# Minibinder design against a Saprospirales NUDIX domain-containing protein

Target sequence: MANYIQTLRNLVGNRTIIHPAARIILENEAGEILLIRRKDNGRWGLIAGGLEEGEDITSCIIREVREETGLVIREPEGIGLSTRPETESVTYPNGDQVQYFTVVFYARHWTGELRMETDQTHEARFFPKDRLPELPPNEAPSLAWLEEYKQTGKFIIA

Starting binder: MTEIEKEYRKLAKKLIKFAKKFIKADLKDEDAVSSLSKEYKEIEKEHIELFLSDPENEGVPIFGEAMDELIMVGPLKGGKKAIEILEKLL

All structures and binding effects here are computed, not measured.

## Round 1

Q: Do the binder mutations E65K and P75N help or hinder binding?

A: Neither, really, by prediction, so both are dropped. K65 replaces a like-charge pairing with target E134 by a salt bridge, while N75 gives up the proline's packing on target T91. The effects may cancel.

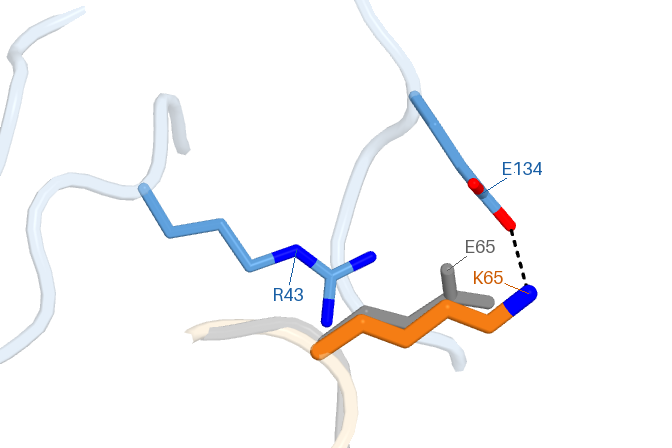
E65K beside target R43 and E134, with the old side chain gray, the new one orange and target residues blue. Only one of the repeated predictions is pictured each time, with dashes for its possible hydrogen bonds; the description keeps to bonds found in a majority of the models.

## Round 2

Q: How does the V33L, I48Y, M72R variant compare with the running best?

A: It is predicted to bind more tightly, and all three stay. In helix 2, the longer L33 reaches target G95 as well as N94, and Y48 shifts from target D40 to K39. Loop residue R72 trades methionine's packing on target P137 for hydrogen bonds to the target's N138 and T87 backbone. Any of these could contribute.

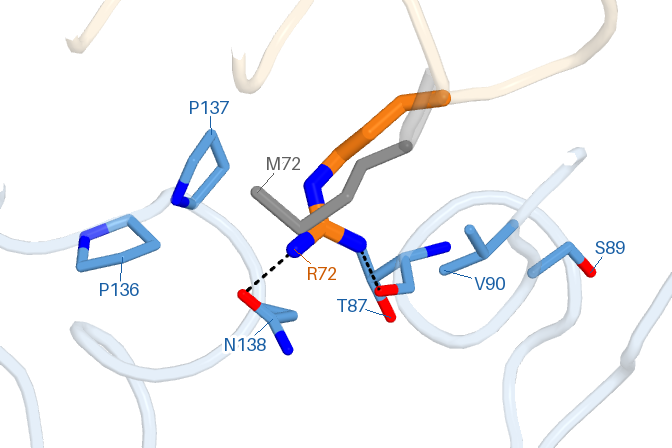
M72R near target T87, P137 and N138.

## Round 3

Q: Could S37D and E65R cost the binder some of its grip?

A: No, the predicted grip tightens, and both are kept. D37 rests against target N94, as serine did. In helix 3, R65 forms a salt bridge with target E134, despite lying near the target's positive R43. Lysine made that bridge in round 1 without a net gain, so the charge switch may not be the whole explanation.

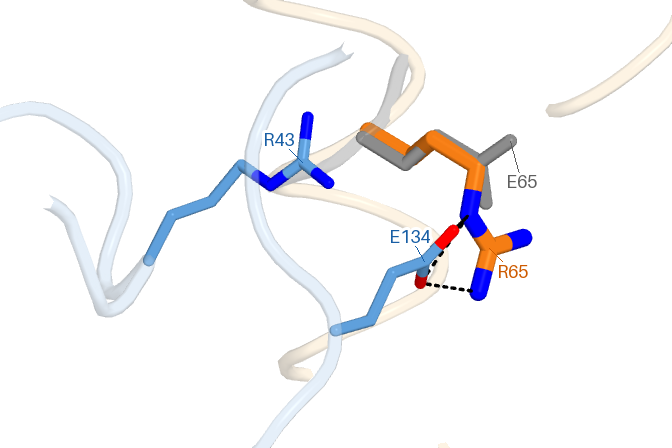
E65R alongside target R43 and E134.

## Round 4

Q: What is the verdict on K28D, L36M, L52K and V73I?

A: A help, the prediction says, and all four carry forward. Loop residue D28 accepts a hydrogen bond from target N14, which lysine only grazed, and K52 settles against target H122. M36 remains marginal and I73 has no lasting contact, making the first two changes likelier contributors.

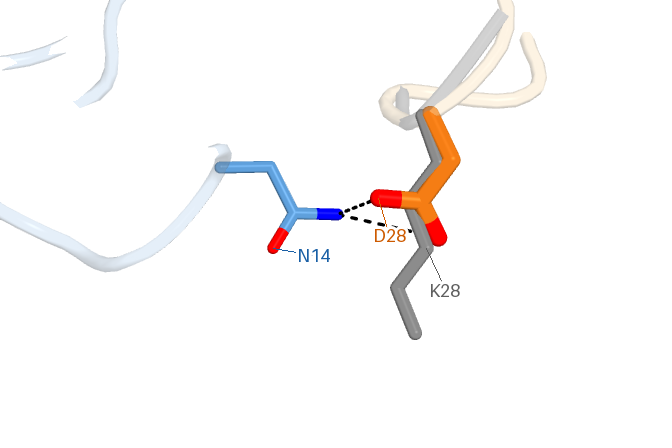
K28D next to target N14.

## Round 5

Q: How does binding compare with E44I, P61S and I71L?

A: It is modelled as tighter, giving a new running best. I44 packs on target D40 without glutamate's like charge, and S61 makes no stable contact. L71, in helix 3, keeps the backbone hydrogen bond to target T91 and the packing on P93, but leaves V90. Binder H47 gains a hydrogen bond to the target's N41 backbone. No single mutation can be credited.

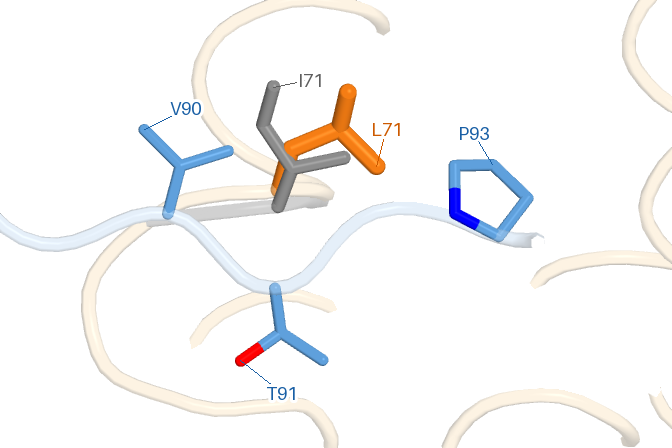
I71L beside target V90, T91 and P93.

## Round 6

Q: Could L33S, Y40I and G64S weaken the binder's hold?

A: Yes, the predicted hold loosens greatly, so none is kept. The small S33 no longer reaches target G95, and I40 meets target P93 without an aromatic ring. S64 hydrogen-bonds to the target's N41 backbone, but binder H47 loses its bond to that residue. Reduced packing around the target's P93 loop is one plausible cause.

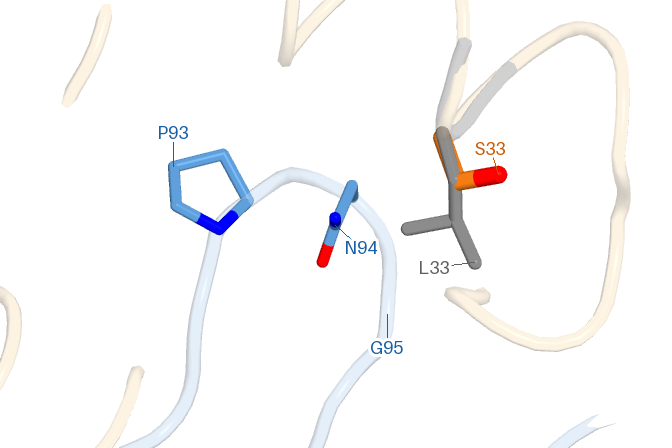
L33S near target P93, N94 and G95.

## Round 7

Q: Are K38D, Y48D, F51Y and D54N a help or a hindrance?

A: A large predicted hindrance, and all are discarded. Binder Y48 packs on target K39 and H122 and hydrogen-bonds to H122, whereas aspartate hardly reaches either. Y51 retains target R37 but loses G42 and H122. Positions 38 and 54 have no persistent target contacts, so disruption of helix 2's aromatic pair probably matters most.

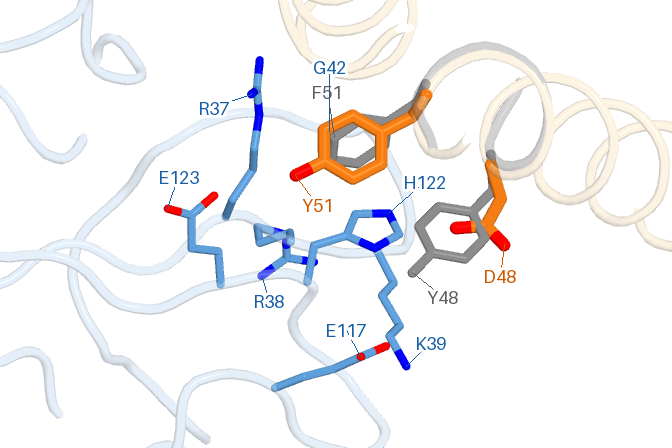
F51Y and Y48D near target R37, K39, G42 and H122.

## Round 8

Q: How does the M36L, I44E variant bind relative to the running best?

A: About equally, by computation, so the running best stands. Both mutations restore starting residues. L36 only brushes target P93, like methionine, and E44 again packs on target D40 despite their like charges. This suggests that removing that repulsion contributed little in round 5.

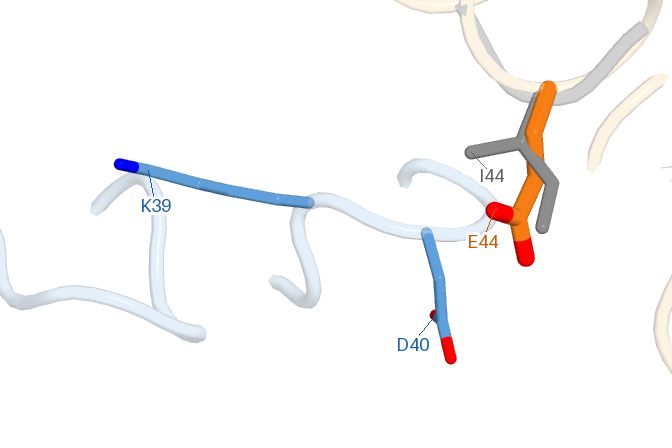
I44E beside target K39 and D40.

## Round 9

Q: Could Y48Q and L71E cost the binder some grip?

A: Yes, a great deal in the model, and both are dropped. Q48 lies against target D40, abandoning K39 and H122. E71 preserves the backbone bond to target T91 but loses packing on P93, whose nonpolar ring is a poor partner for a carboxylate.

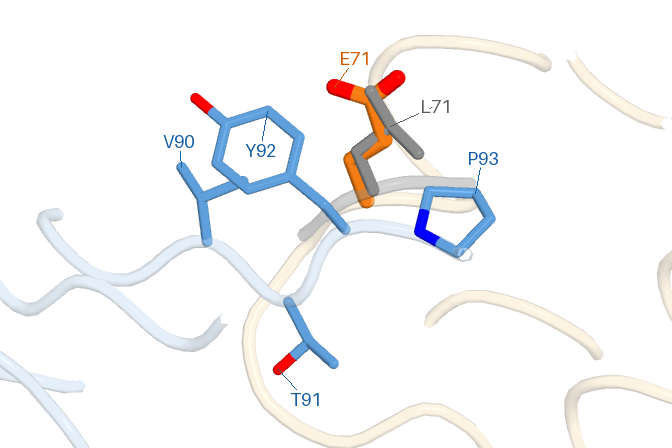
L71E near target V90, T91, Y92 and P93.

## Round 10

Q: What is the verdict on D28Y, L33V, G64Y and R65L?

A: They are predicted to hinder binding greatly and are not adopted. Y28 touches target N14 without the hydrogen bond, V33 falls short of target G95, and L65 cannot form the salt bridge to target E134. Y64 adds packing on target N41 and R43, although its bulk may crowd a site that held glycine.

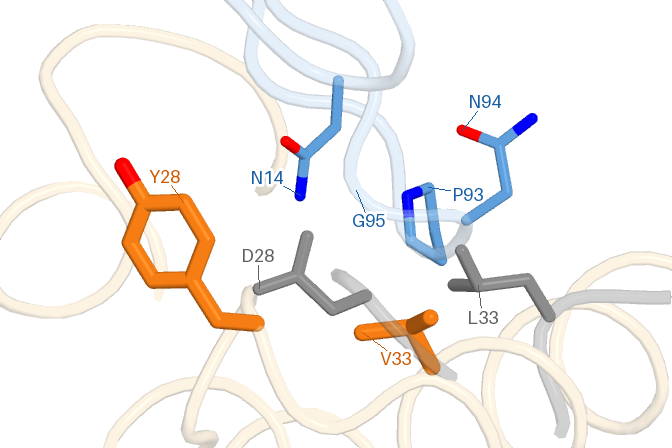
L33V and D28Y with target N14, N94 and G95.

## Round 11

Q: How does the Y40I, L71W, R72Y variant compare?

A: Its computed binding is far weaker, leaving the running best unchanged. I40 and W71 both still touch target P93, and W71 keeps the backbone bond to target T91. Y72 packs on target V90 and N138 but forfeits both of arginine's hydrogen bonds. That is the clearest loss, though altered shapes at 40 and 71 may also count.

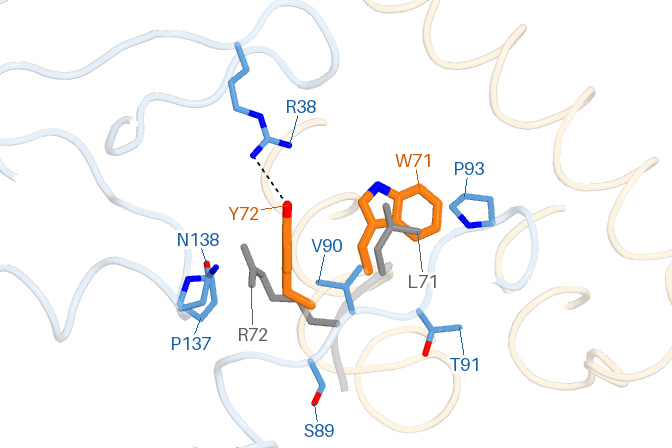
R72Y and L71W near target V90, T91, P93 and N138.

## Round 12

Q: Could Y48I, S61E and L71I loosen the grip?

A: Yes, the predicted grip loosens sharply, so all are set aside. I48 returns to target D40, losing K39 and H122. E61 bridges to target R43 but approaches the target's negative E134. I71 exchanges target P93 for V90 and Y92. Every tested replacement of binder Y48 accompanies a large decline, though always with other mutations.

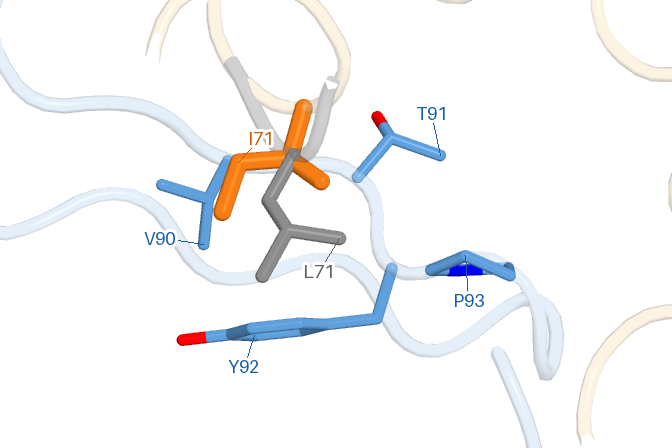
L71I beside target V90, T91, Y92 and P93.

## Round 13

Q: Do D28I, L33E and R65K help or hinder?

A: They hinder predicted binding and are not retained. I28 cannot hydrogen-bond through its side chain and loses target N14, while E33 keeps target G95 but loses N94. K65 preserves the salt bridge to target E134, so the other two mutations seem likelier causes.

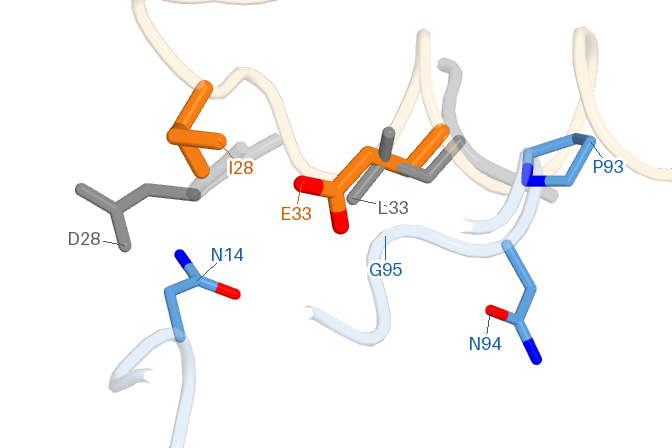
L33E and D28I near target N14, N94 and G95.

## Round 14

Q: How does binding compare with F22Y, P55V and D68P?

A: It is predicted to be far weaker, and the running best stays. The variant cannot be placed reliably, so its contacts are unknown. Previously, binder F22 packed on target T91 and Y92, binder P55 bonded through its backbone to target R37, and binder D68 bridged to target R43. Proline at 68 removes that charge and may distort helix 3.

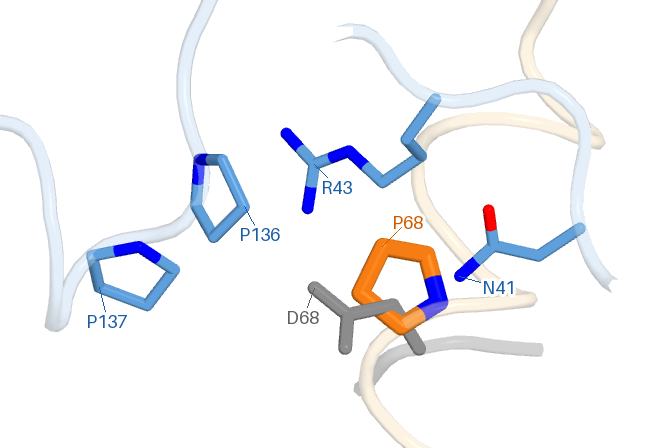
D68P, laid onto the earlier design's pose, near target N41 and R43.

## Round 15

Q: Could F18I, L33Y and L71Y cost the binder its hold?

A: Yes, the modelled hold weakens greatly, and none is kept. In helix 1, I18 loses phenylalanine's contact with target P93. Y33 retains target N94 and G95, and Y71 adds target V90 and Y92, but binder L27 leaves target Q97. Losing the ring at 18 or crowding by the tyrosines could be responsible.

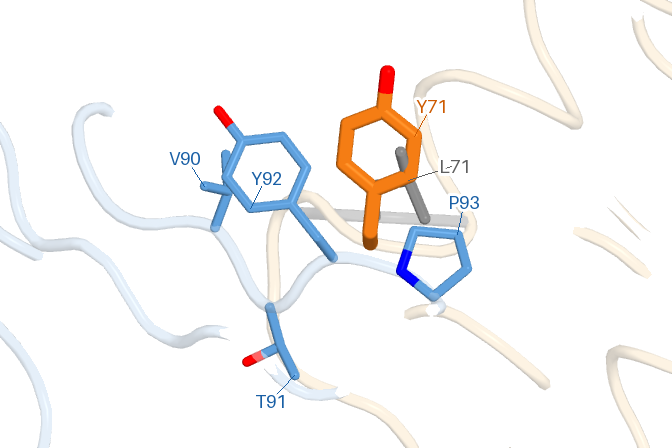
L71Y against target V90, T91, Y92 and P93.

## What the target wants

The overall best is the round 5 design, with a confidently modelled interface and far better predicted binding than the start: MTEIEKEYRKLAKKLIKFAKKFIKADLDDEDALSSMDKEYKEIIKEHYELFKSDPENEGVSIFGRAMDELLRIGPLKGGKKAIEILEKLL

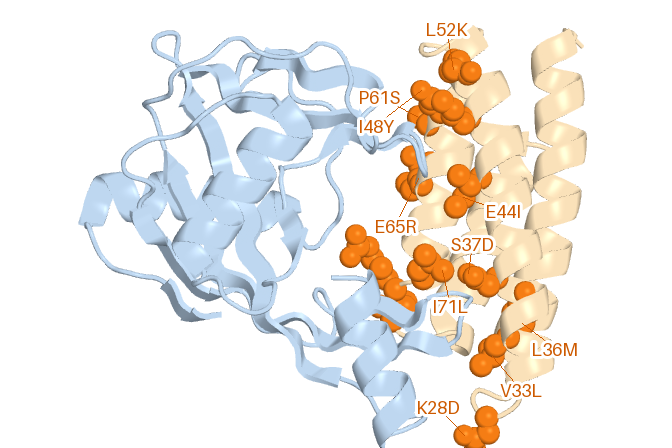
The final complex, with the target pale blue, the binder pale orange and side chains that differ from the start as orange spheres.

The predictions favor surrounding target P93 with the binder's aromatic F18 and Y40 and aliphatic L71, whose backbone bonds to target T91. Nearby, binder F22 covers target T91 and Y92, and binder L33 spans target N94 and G95. A second patch favors the rings of binder Y48 and F51 against target R37, K39, G42 and H122, with binder H47 bonding to target N41.

The favored polar pairings are binder D28 with target N14, R65 with target E134, D68 with target R43, and R72 with target T87 and N138. Binder positions 36 and 44 appear tolerant.

Because mutations came in groups, individual preferences remain inferences. The predictions argue against removing the rings at binder positions 18, 40 and 48, shrinking L33, replacing G64, putting charge or large rings at 71, introducing proline at 68, or trading the polar pairings for packing alone.